The target is a response regulatory domain-containing protein from unclassified Elusimicrobiota.

Target sequence: MGPDSKQILVIDDSALNRKYLEILLTNSGFRVHLAANGEEGLRKIETLHPDLVIMDVVMPNINGWEACRRIRAAIVNDSIPIVVITSKNTPQDMLQAFEVGANEFISKPIDESEMLAAVDRLLQRGEGSSVAQKA

Starting nanobody (VHH), numbered sequentially along the chain: DVQLVESGGGLVQPGGSLRLSCAASESFFRRHQMAWYRQGPGEQRELVAVIMVSGKTAYADSVKGRFTISRDNAKNMVYLLMSNLRPEDTAVYYCNRRSPPPWGQGTQVTVSS

Here is the predicted structure of the unmutated complex.
Amino acid sequence: MGPDSKQILVIDDSALNRKYLEILLTNSGFRVHLAANGEEGLRKIETLHPDLVIMDVVMPNINGWEACRRIRAAIVNDSIPIVVITSKNTPQDMLQAFEVGANEFISKPIDESEMLAAVDRLLQRGEGSSVAQKA
Amino acid sequence: DVQLVESGGGLVQPGGSLRLSCAASESFFRRHQMAWYRQGPGEQRELVAVIMVSGKTAYADSVKGRFTISRDNAKNMVYLLMSNLRPEDTAVYYCNRRSPPPWGQGTQVTVSS
Repeated sequence: MGPDSKQILVIDDSALNRKYLEILLTNSGFRVHLAANGEEGLRKIETLHPDLVIMDVVMPNINGWEACRRIRAAIVNDSIPIVVITSKNTPQDMLQAFEVGANEFISKPIDESEMLAAVDRLLQRGEGSSVAQKA
Repeated sequence: DVQLVESGGGLVQPGGSLRLSCAASESFFRRHQMAWYRQGPGEQRELVAVIMVSGKTAYADSVKGRFTISRDNAKNMVYLLMSNLRPEDTAVYYCNRRSPPPWGQGTQVTVSS
């Protein structure tokens, strides 16, 4: 595929969730890479330099909040869009997502159209302005 | 090179309203969540409100129900509508996309009886 193929890294300790997101995103034309935990995910960011990261918050050892902090601590990774997946859509989780440097968060259960819209907005295909107005 | 400029602050009586504006360059604004922070005299800078790229919003407990954050992606603008202002809302208000960022000069809000 040409230079339009974007690389997405999915970090989730659930094999079922990783496969679900892999299928969804691959069918949408993305090249998908998987990591089963935060440590593996952080290593793969250094080698793959993905265009976007999708990360579950609840993971053993290095959770998604801490993983975000570590990604943002490296200046080369500061611009990589990060979508976090949370178990609840609470104001506290949204504030936490902002504090750790996540660009978007999505609550479970994952709405496929919401996920794809978030990925498209964050990757921006070189089109002009786009408006993401939501009340 | 100008990344963001805050404006709209001023002196207002308790119970009053103000609308703050933040103009940002497209590269600074595009694809990024945005937030308002504030810093009162002798205080640490605190997060007040956030708006995600999707338009989802969240607020600090101290301003919930009184402040509204919004964005205009066509104009690369972020706004903070503040109502029912209280003396404790007195602060310099800053917009930004996350911490630690370059900070603008901010805009002063003074709520005084």

All structures and outcomes here are computed, so each verdict reflects a predicted interface rather than a measured affinity.

## Mutant 1: position 50

Changing V to A at position 50, in CDR2, leaves the ranking about the same. The binder's V50 rests against M94, L95 and F98, a hydrophobic patch on a target helix. Alanine is too short to keep steady contact there, and the backbone hydrogen bond from the binder's S54 to target E104 also disappears. These losses carry no evident cost, which suggests that V50 is not an essential anchor. The starting design remains the current lead.

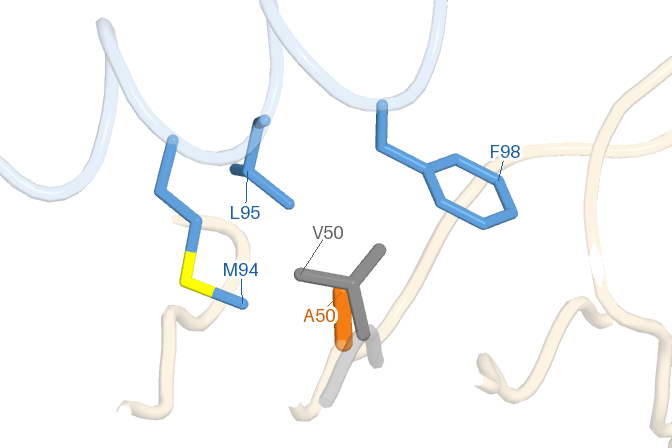
V to A at position 50 beside target M94, L95 and F98, with the old side chain in gray, the new one in orange and target residues in blue. Only one of the repeated predictions is pictured each time, with dashes for its possible hydrogen bonds; some don't hold up in repeat predictions, and the text doesn't count them.

## Mutant 2: positions 50 and 96

With V to L at position 50 and N to S at position 96, predicted affinity is essentially unchanged. Leucine meets the same target M94, L95 and F98 as valine, so the patch appears to accommodate a somewhat longer hydrophobic side chain. Position 96, in CDR3, only grazes target F98 as either residue. Elsewhere, the binder's R98 loses its contact with target R72. Neither mutation is kept.

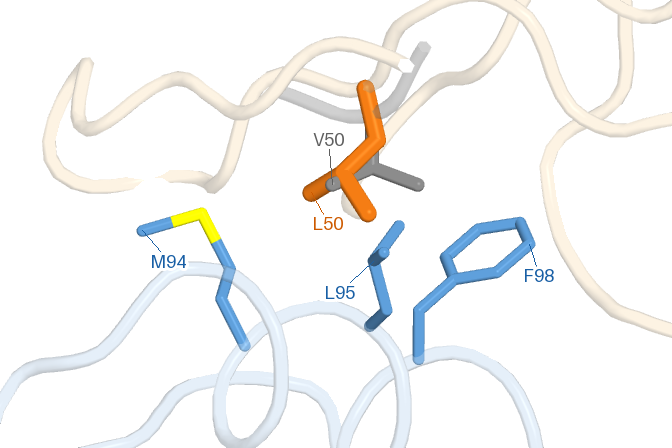
V to L at position 50, with target M94, L95 and F98.

## Mutant 3: positions 59, 97 and 98

This mutant combines Y to G at position 59, R to S at position 97 and R to I at position 98, and it ranks level with the current lead. Position 59 in CDR2 and position 97 in CDR3 stay peripheral, brushing target L95 and F98 respectively.

The binder's R98, also in CDR3, has mixed surroundings: it forms a salt bridge with target D78 and contacts F98, but lies against the positively charged R72. Isoleucine gives up both the attraction and the repulsion, and settles against target F98 and G101. Those effects may roughly cancel. The current lead stays as it is.

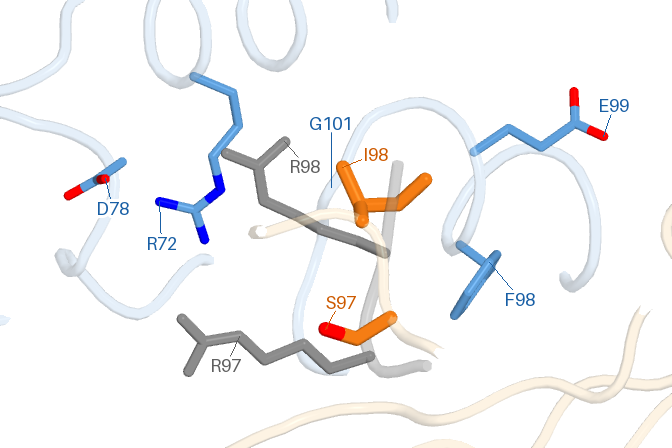
R to I at position 98 and R to S at position 97, with target R72, D78, F98, E99 and G101.

## Mutant 4: position 35

The mutation A to Y at position 35 is strongly disfavored by the calculation. A35, in CDR1, sits directly against the ring of target F98. With tyrosine there, the model finds no reliable binding arrangement, so the new contacts cannot be described. A likely explanation is that alanine's small methyl group leaves room for F98, whereas tyrosine fills the space that the target's ring needs. Alanine is retained.

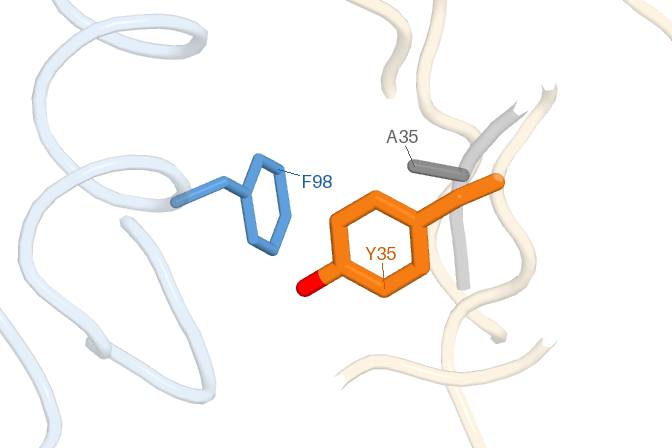
A to Y at position 35, with target F98.

## Mutant 5: positions 30 and 31

Two CDR1 mutations, R to K at position 30 and R to L at position 31, together come out ahead in the prediction. R30 only skims target Q124, G126 and E127, and K30 has no lasting contact. R31 hydrogen-bonds to the backbone of target L122 and leans on L122 and Q124, whereas L31 makes just glancing contact with target N103 and R121.

The contacts become sparser, so they do not explain the gain. Removing a positive charge from the neighborhood of target R121 might help, but neither mutation is tested alone. Both enter the current lead.

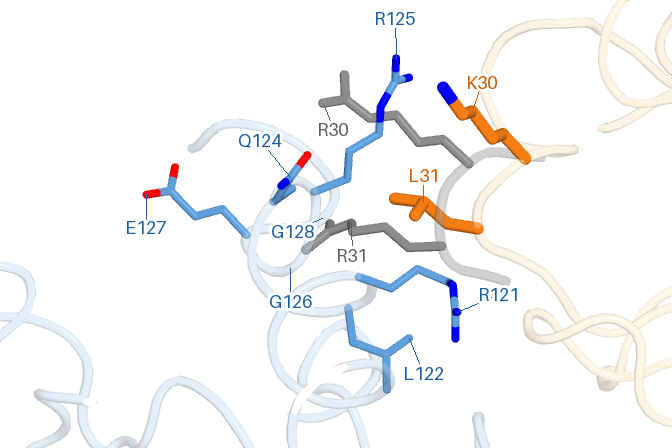
R to L at position 31 and R to K at position 30, with target R121, L122 and the stretch from Q124 to G128.

## Mutant 6: positions 50, 53 and 98

Computed binding goes down sharply with V to W at position 50, V to L at position 53 and R to N at position 98. In the current lead, V50 faces the hydrophobic helix patch, V53 in CDR2 touches target R121, and the binder's R98 pairs with target D78 while lying against R72 and G101.

The mutant cannot be placed on the target with confidence. Tryptophan may be too bulky for a site that accepts alanine and leucine, though the other mutations could also contribute. Loss of the salt bridge is a less convincing cause, since mutant 3 tolerates it. All three mutations are dropped.

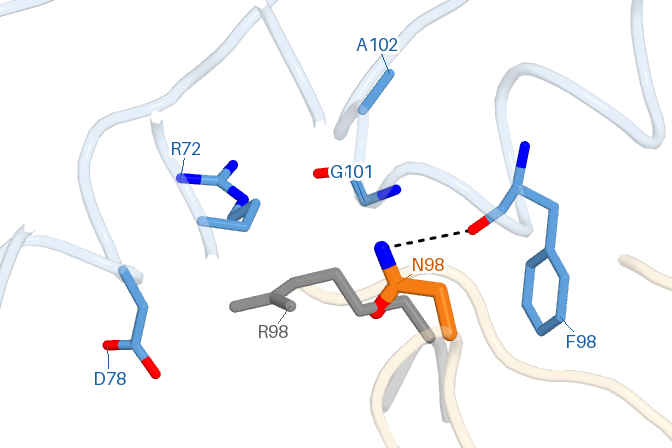
R to N at position 98, with target R72, D78, F98, G101 and A102.

## Mutant 7: position 97

Predicted affinity is higher after a change of R to H at position 97. Both side chains have only marginal contact with target F98, so the contacts offer no explanation. Histidine is shorter and mostly uncharged at neutral pH, and it may alter how CDR3 sits, but that is conjecture. H97 joins K30 and L31 in the current lead.

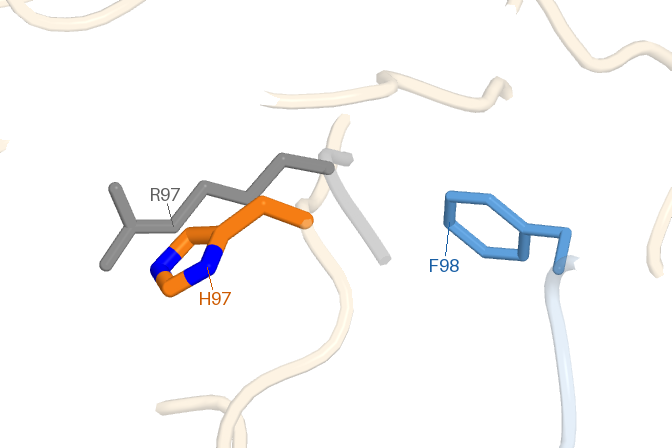
R to H at position 97, with target F98.

## Mutant 8: positions 54 and 99

Pairing S to D at position 54 with S to K at position 99 puts the mutant far behind in the prediction. The binder's S54, in CDR2, hydrogen-bonds to target E104 through both its backbone and its side chain. Aspartate loses those bonds and brings a negative charge up against the glutamate. In CDR3, S99 has no consistent partner, and K99 only just reaches target E99.

Replacing hydrogen bonds with charge repulsion at position 54 is the more plausible cause, although the pair does not isolate it. Both serines stay.

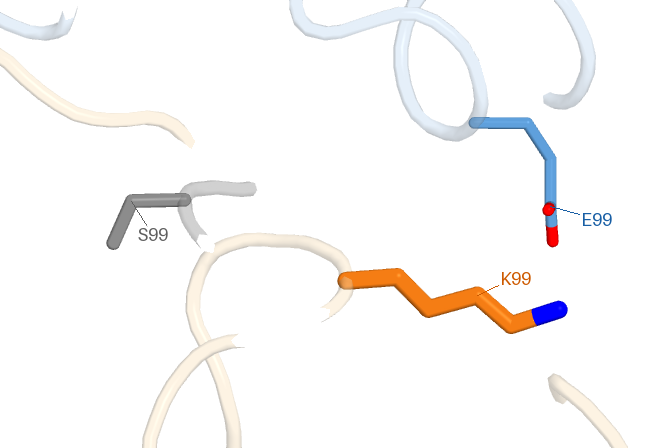
S to K at position 99 near target E99, with the old binder superposed on the new pose.

## Mutant 9: positions 50, 54 and 58

The combination of V to I at position 50, S to D at position 54 and A to P at position 58 ranks much lower. V50 and A58, both in CDR2, normally share target M94 and L95, with V50 also reaching F98 and A58 reaching P91.

No dependable model of this complex emerges. Aspartate would again replace a hydrogen-bonding partner of target E104 with a like charge, and proline could distort the binder's backbone where it approaches the helix. Isoleucine is a milder change, but its effect cannot be separated from the others. The current lead is unchanged.

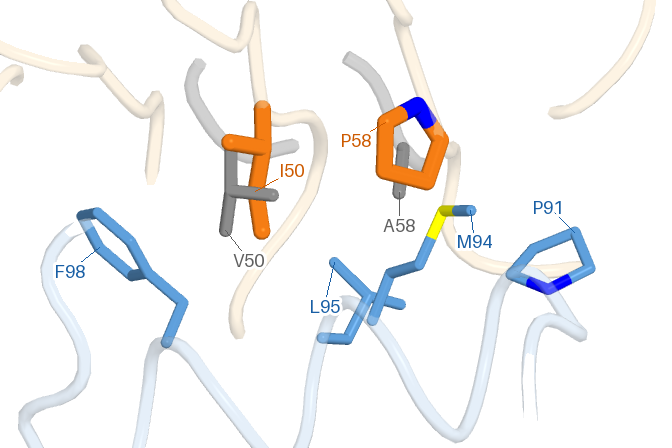
V to I at position 50 and A to P at position 58, with target P91, M94, L95 and F98.

## Mutant 10: positions 50 and 58

With V to M at position 50 and A to V at position 58, predicted affinity is far lower. The original residues both lie against target M94 and L95, and enlarging them together leaves the binder's placement uncertain. The replacements are hydrophobic, like the patch, so crowding seems a likelier problem than polarity. This mutant alone cannot show which position is responsible, and neither mutation is carried forward.

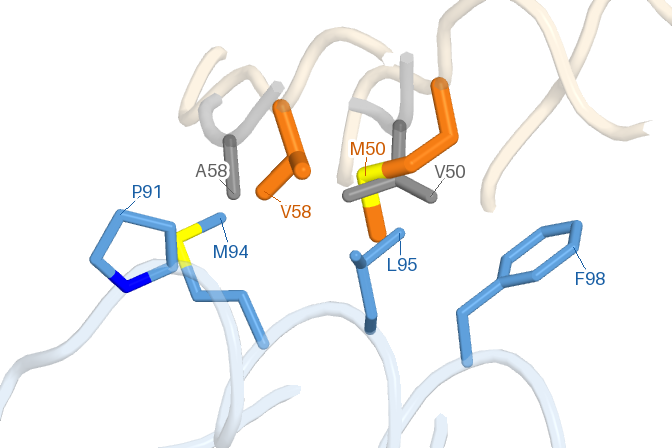
V to M at position 50 and A to V at position 58, with target P91, M94, L95 and F98.

## Mutant 11: position 35

Changing A to L at position 35 makes computed binding go down steeply. Alanine's close contact with target F98 gives way to a complex that the model cannot resolve confidently. Leucine would ordinarily be a good neighbor for phenylalanine, yet it is disfavored just as tyrosine is. Together, these single mutations suggest that size is the constraint here. A35 stays.

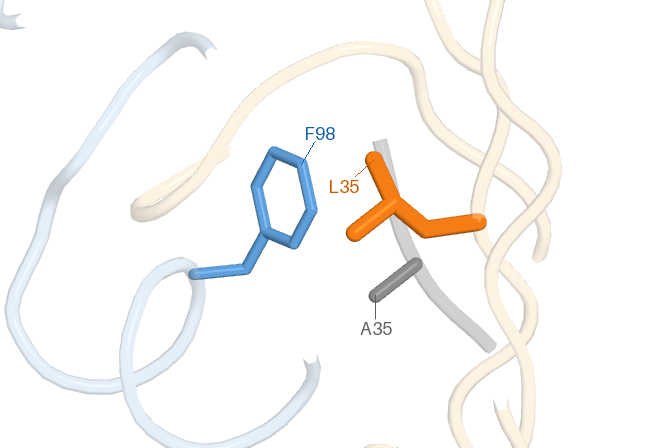
A to L at position 35, with target F98.

## Mutant 12: position 52

The mutation M to F at position 52, in CDR2, is favored by the calculation. Methionine contacts target M94 and E104. Phenylalanine keeps these and adds F98, N103 and F105, spanning the space between the target's helix and its neighboring strand. Its broad, rigid ring probably fills this space better than a slender, flexible methionine.

Elsewhere, the binder's D61 gains a hydrogen bond to target Q92, while its K56 loses contact with M94. F52 becomes part of the current lead.

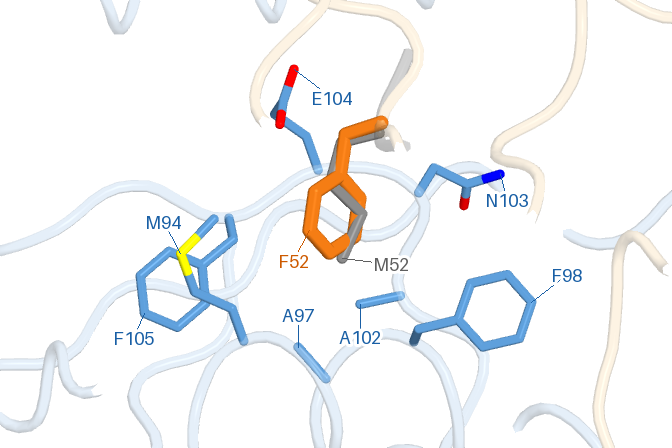
M to F at position 52, with target M94, A97, F98 and A102 through F105.

## Mutant 13: position 58

On its own, A to V at position 58 ranks far below the current lead. Alanine touches target M94 and L95, and valine adds P91. The binder's K56 also gains contact with target F105. However, its framework residue L47 loses target E99, V50 loses L95, and D61 loses the hydrogen bond to Q92.

The branched side chain appears to wedge the surfaces apart, gaining a local contact at its neighbors' expense. It could also account for the result of mutant 10. A58 is retained.

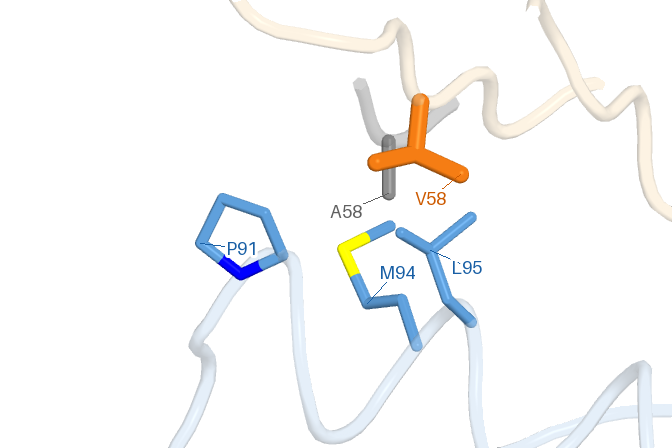
A to V at position 58, with target P91, M94 and L95.

## Mutant 14: positions 52, 56 and 97

A mutant carrying F to T at position 52, K to R at position 56 and H to W at position 97 is heavily disfavored by the calculation. Threonine gives up the ring's broad contact and only brushes target M94 and E104. K56, in CDR2, has a salt bridge with target E114 and a hydrogen bond to the backbone of F105, but arginine bonds to N89 instead. W97, like H97, hardly reaches target F98.

The binder shifts on the target, and its hydrogen bonds from Q33 to N103 and from S54 to E104 disappear. New contacts from its L31 to target R121, and from its S99 to target F98 and E99, evidently do not compensate. Losing the anchors at positions 52 and 56 together is a plausible cause. None of the mutations is kept.

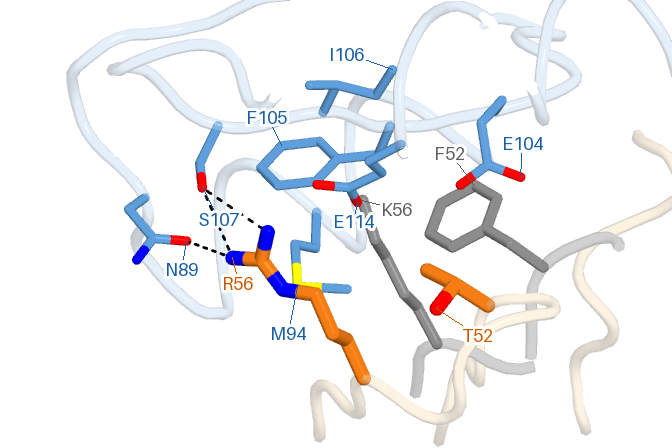
K to R at position 56 and F to T at position 52, with target N89, M94, E104 through S107, and E114.

## Mutant 15: position 52

Predicted affinity is much lower with F to L at position 52. Leucine still meets target M94, E104 and F105, but it no longer reaches F98 or N103. Hydrophobic character alone therefore seems insufficient. Considering methionine, leucine and threonine together, the site appears to reward the reach and flat shape of an aromatic ring. F52 stays.

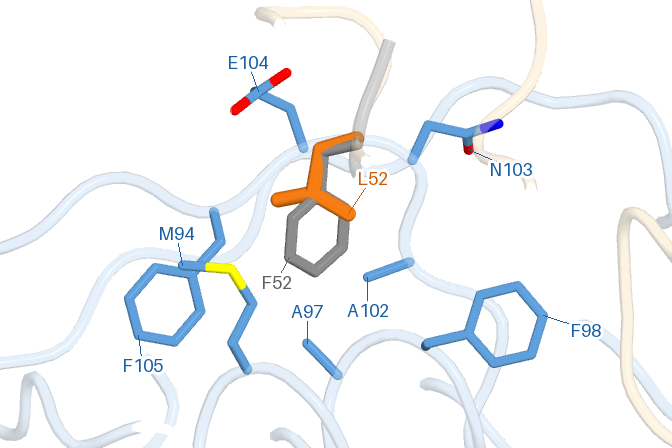
F to L at position 52, with target M94, A97, F98 and A102 through F105.

## Mutant 16: positions 34, 57 and 59

Computed binding goes up with M to Y at position 34, T to V at position 57 and Y to T at position 59. All three positions have only faint target contact before and after: position 34 in CDR1 with F98, and positions 57 and 59 in CDR2 with M94 and with P91 and L95, respectively.

The new contacts arise at their neighbors. The binder's Q33 now lies against target N103, F52 reaches target A97, and V53 forms a backbone-to-backbone hydrogen bond with N103. The mutations may help indirectly by adjusting how CDR1 and CDR2 sit, though none can be credited individually. All three are carried forward.

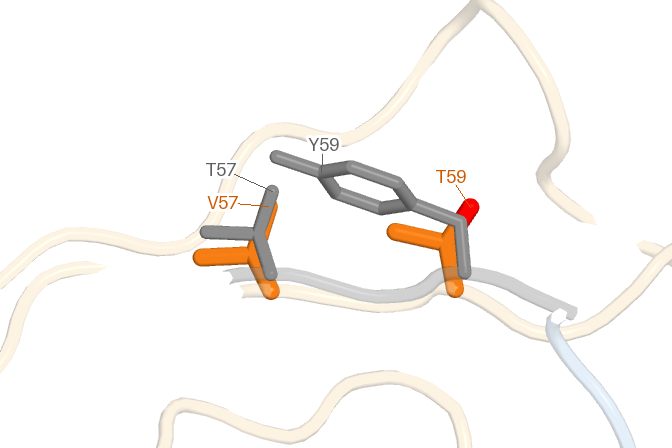
Y to T at position 59 and T to V at position 57, with no target residue near enough to be drawn.

## What the target asks of a binder

Mutant 16 is the best design overall. It ranks far higher than the start and has a confidently predicted interface. It differs from the start at K30, L31, Y34, F52, V57, T59 and H97.

Final sequence: DVQLVESGGGLVQPGGSLRLSCAASESFFKLHQYAWYRQGPGEQRELVAVIFVSGKVATADSVKGRFTISRDNAKNMVYLLMSNLRPEDTAVYYCNHRSPPPWGQGTQVTVSS

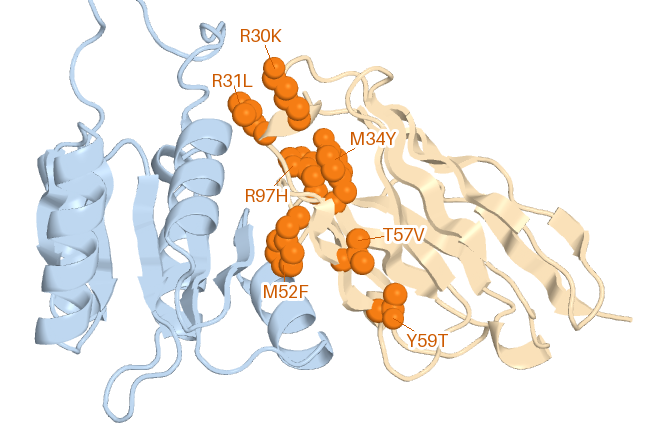
The final complex, with the target in pale blue, the binder in pale orange and the side chains that differ from the start as orange spheres.

The predictions favor a binder that fits closely around the target's hydrophobic helix face, especially M94, L95 and F98. The binder's A35, Y37, L47, V50 and A58 cover this face, while F52 bridges from it to target N103, E104 and F105. Position 52 does best with an aromatic ring, and positions 35 and 58 with alanine. Position 50 is more forgiving, accepting alanine or leucine as well as valine.

Polar contacts border this core. The binder's Q33 hydrogen-bonds to target A102 and N103, the backbone of V53 to N103, S54 to E104, and Y37 to E99. K56 bonds to the backbone of target F105 and pairs with E114. The binder's R98 pairs with target D78, although that salt bridge appears dispensable. Gains also come with mutations at the margins, where direct contacts explain little.

The predictions most clearly argue against added bulk at positions 35 and 58 and against giving up the ring at position 52. On evidence from combined mutations only, they also discourage a negative charge at position 54 and a very large side chain at position 50.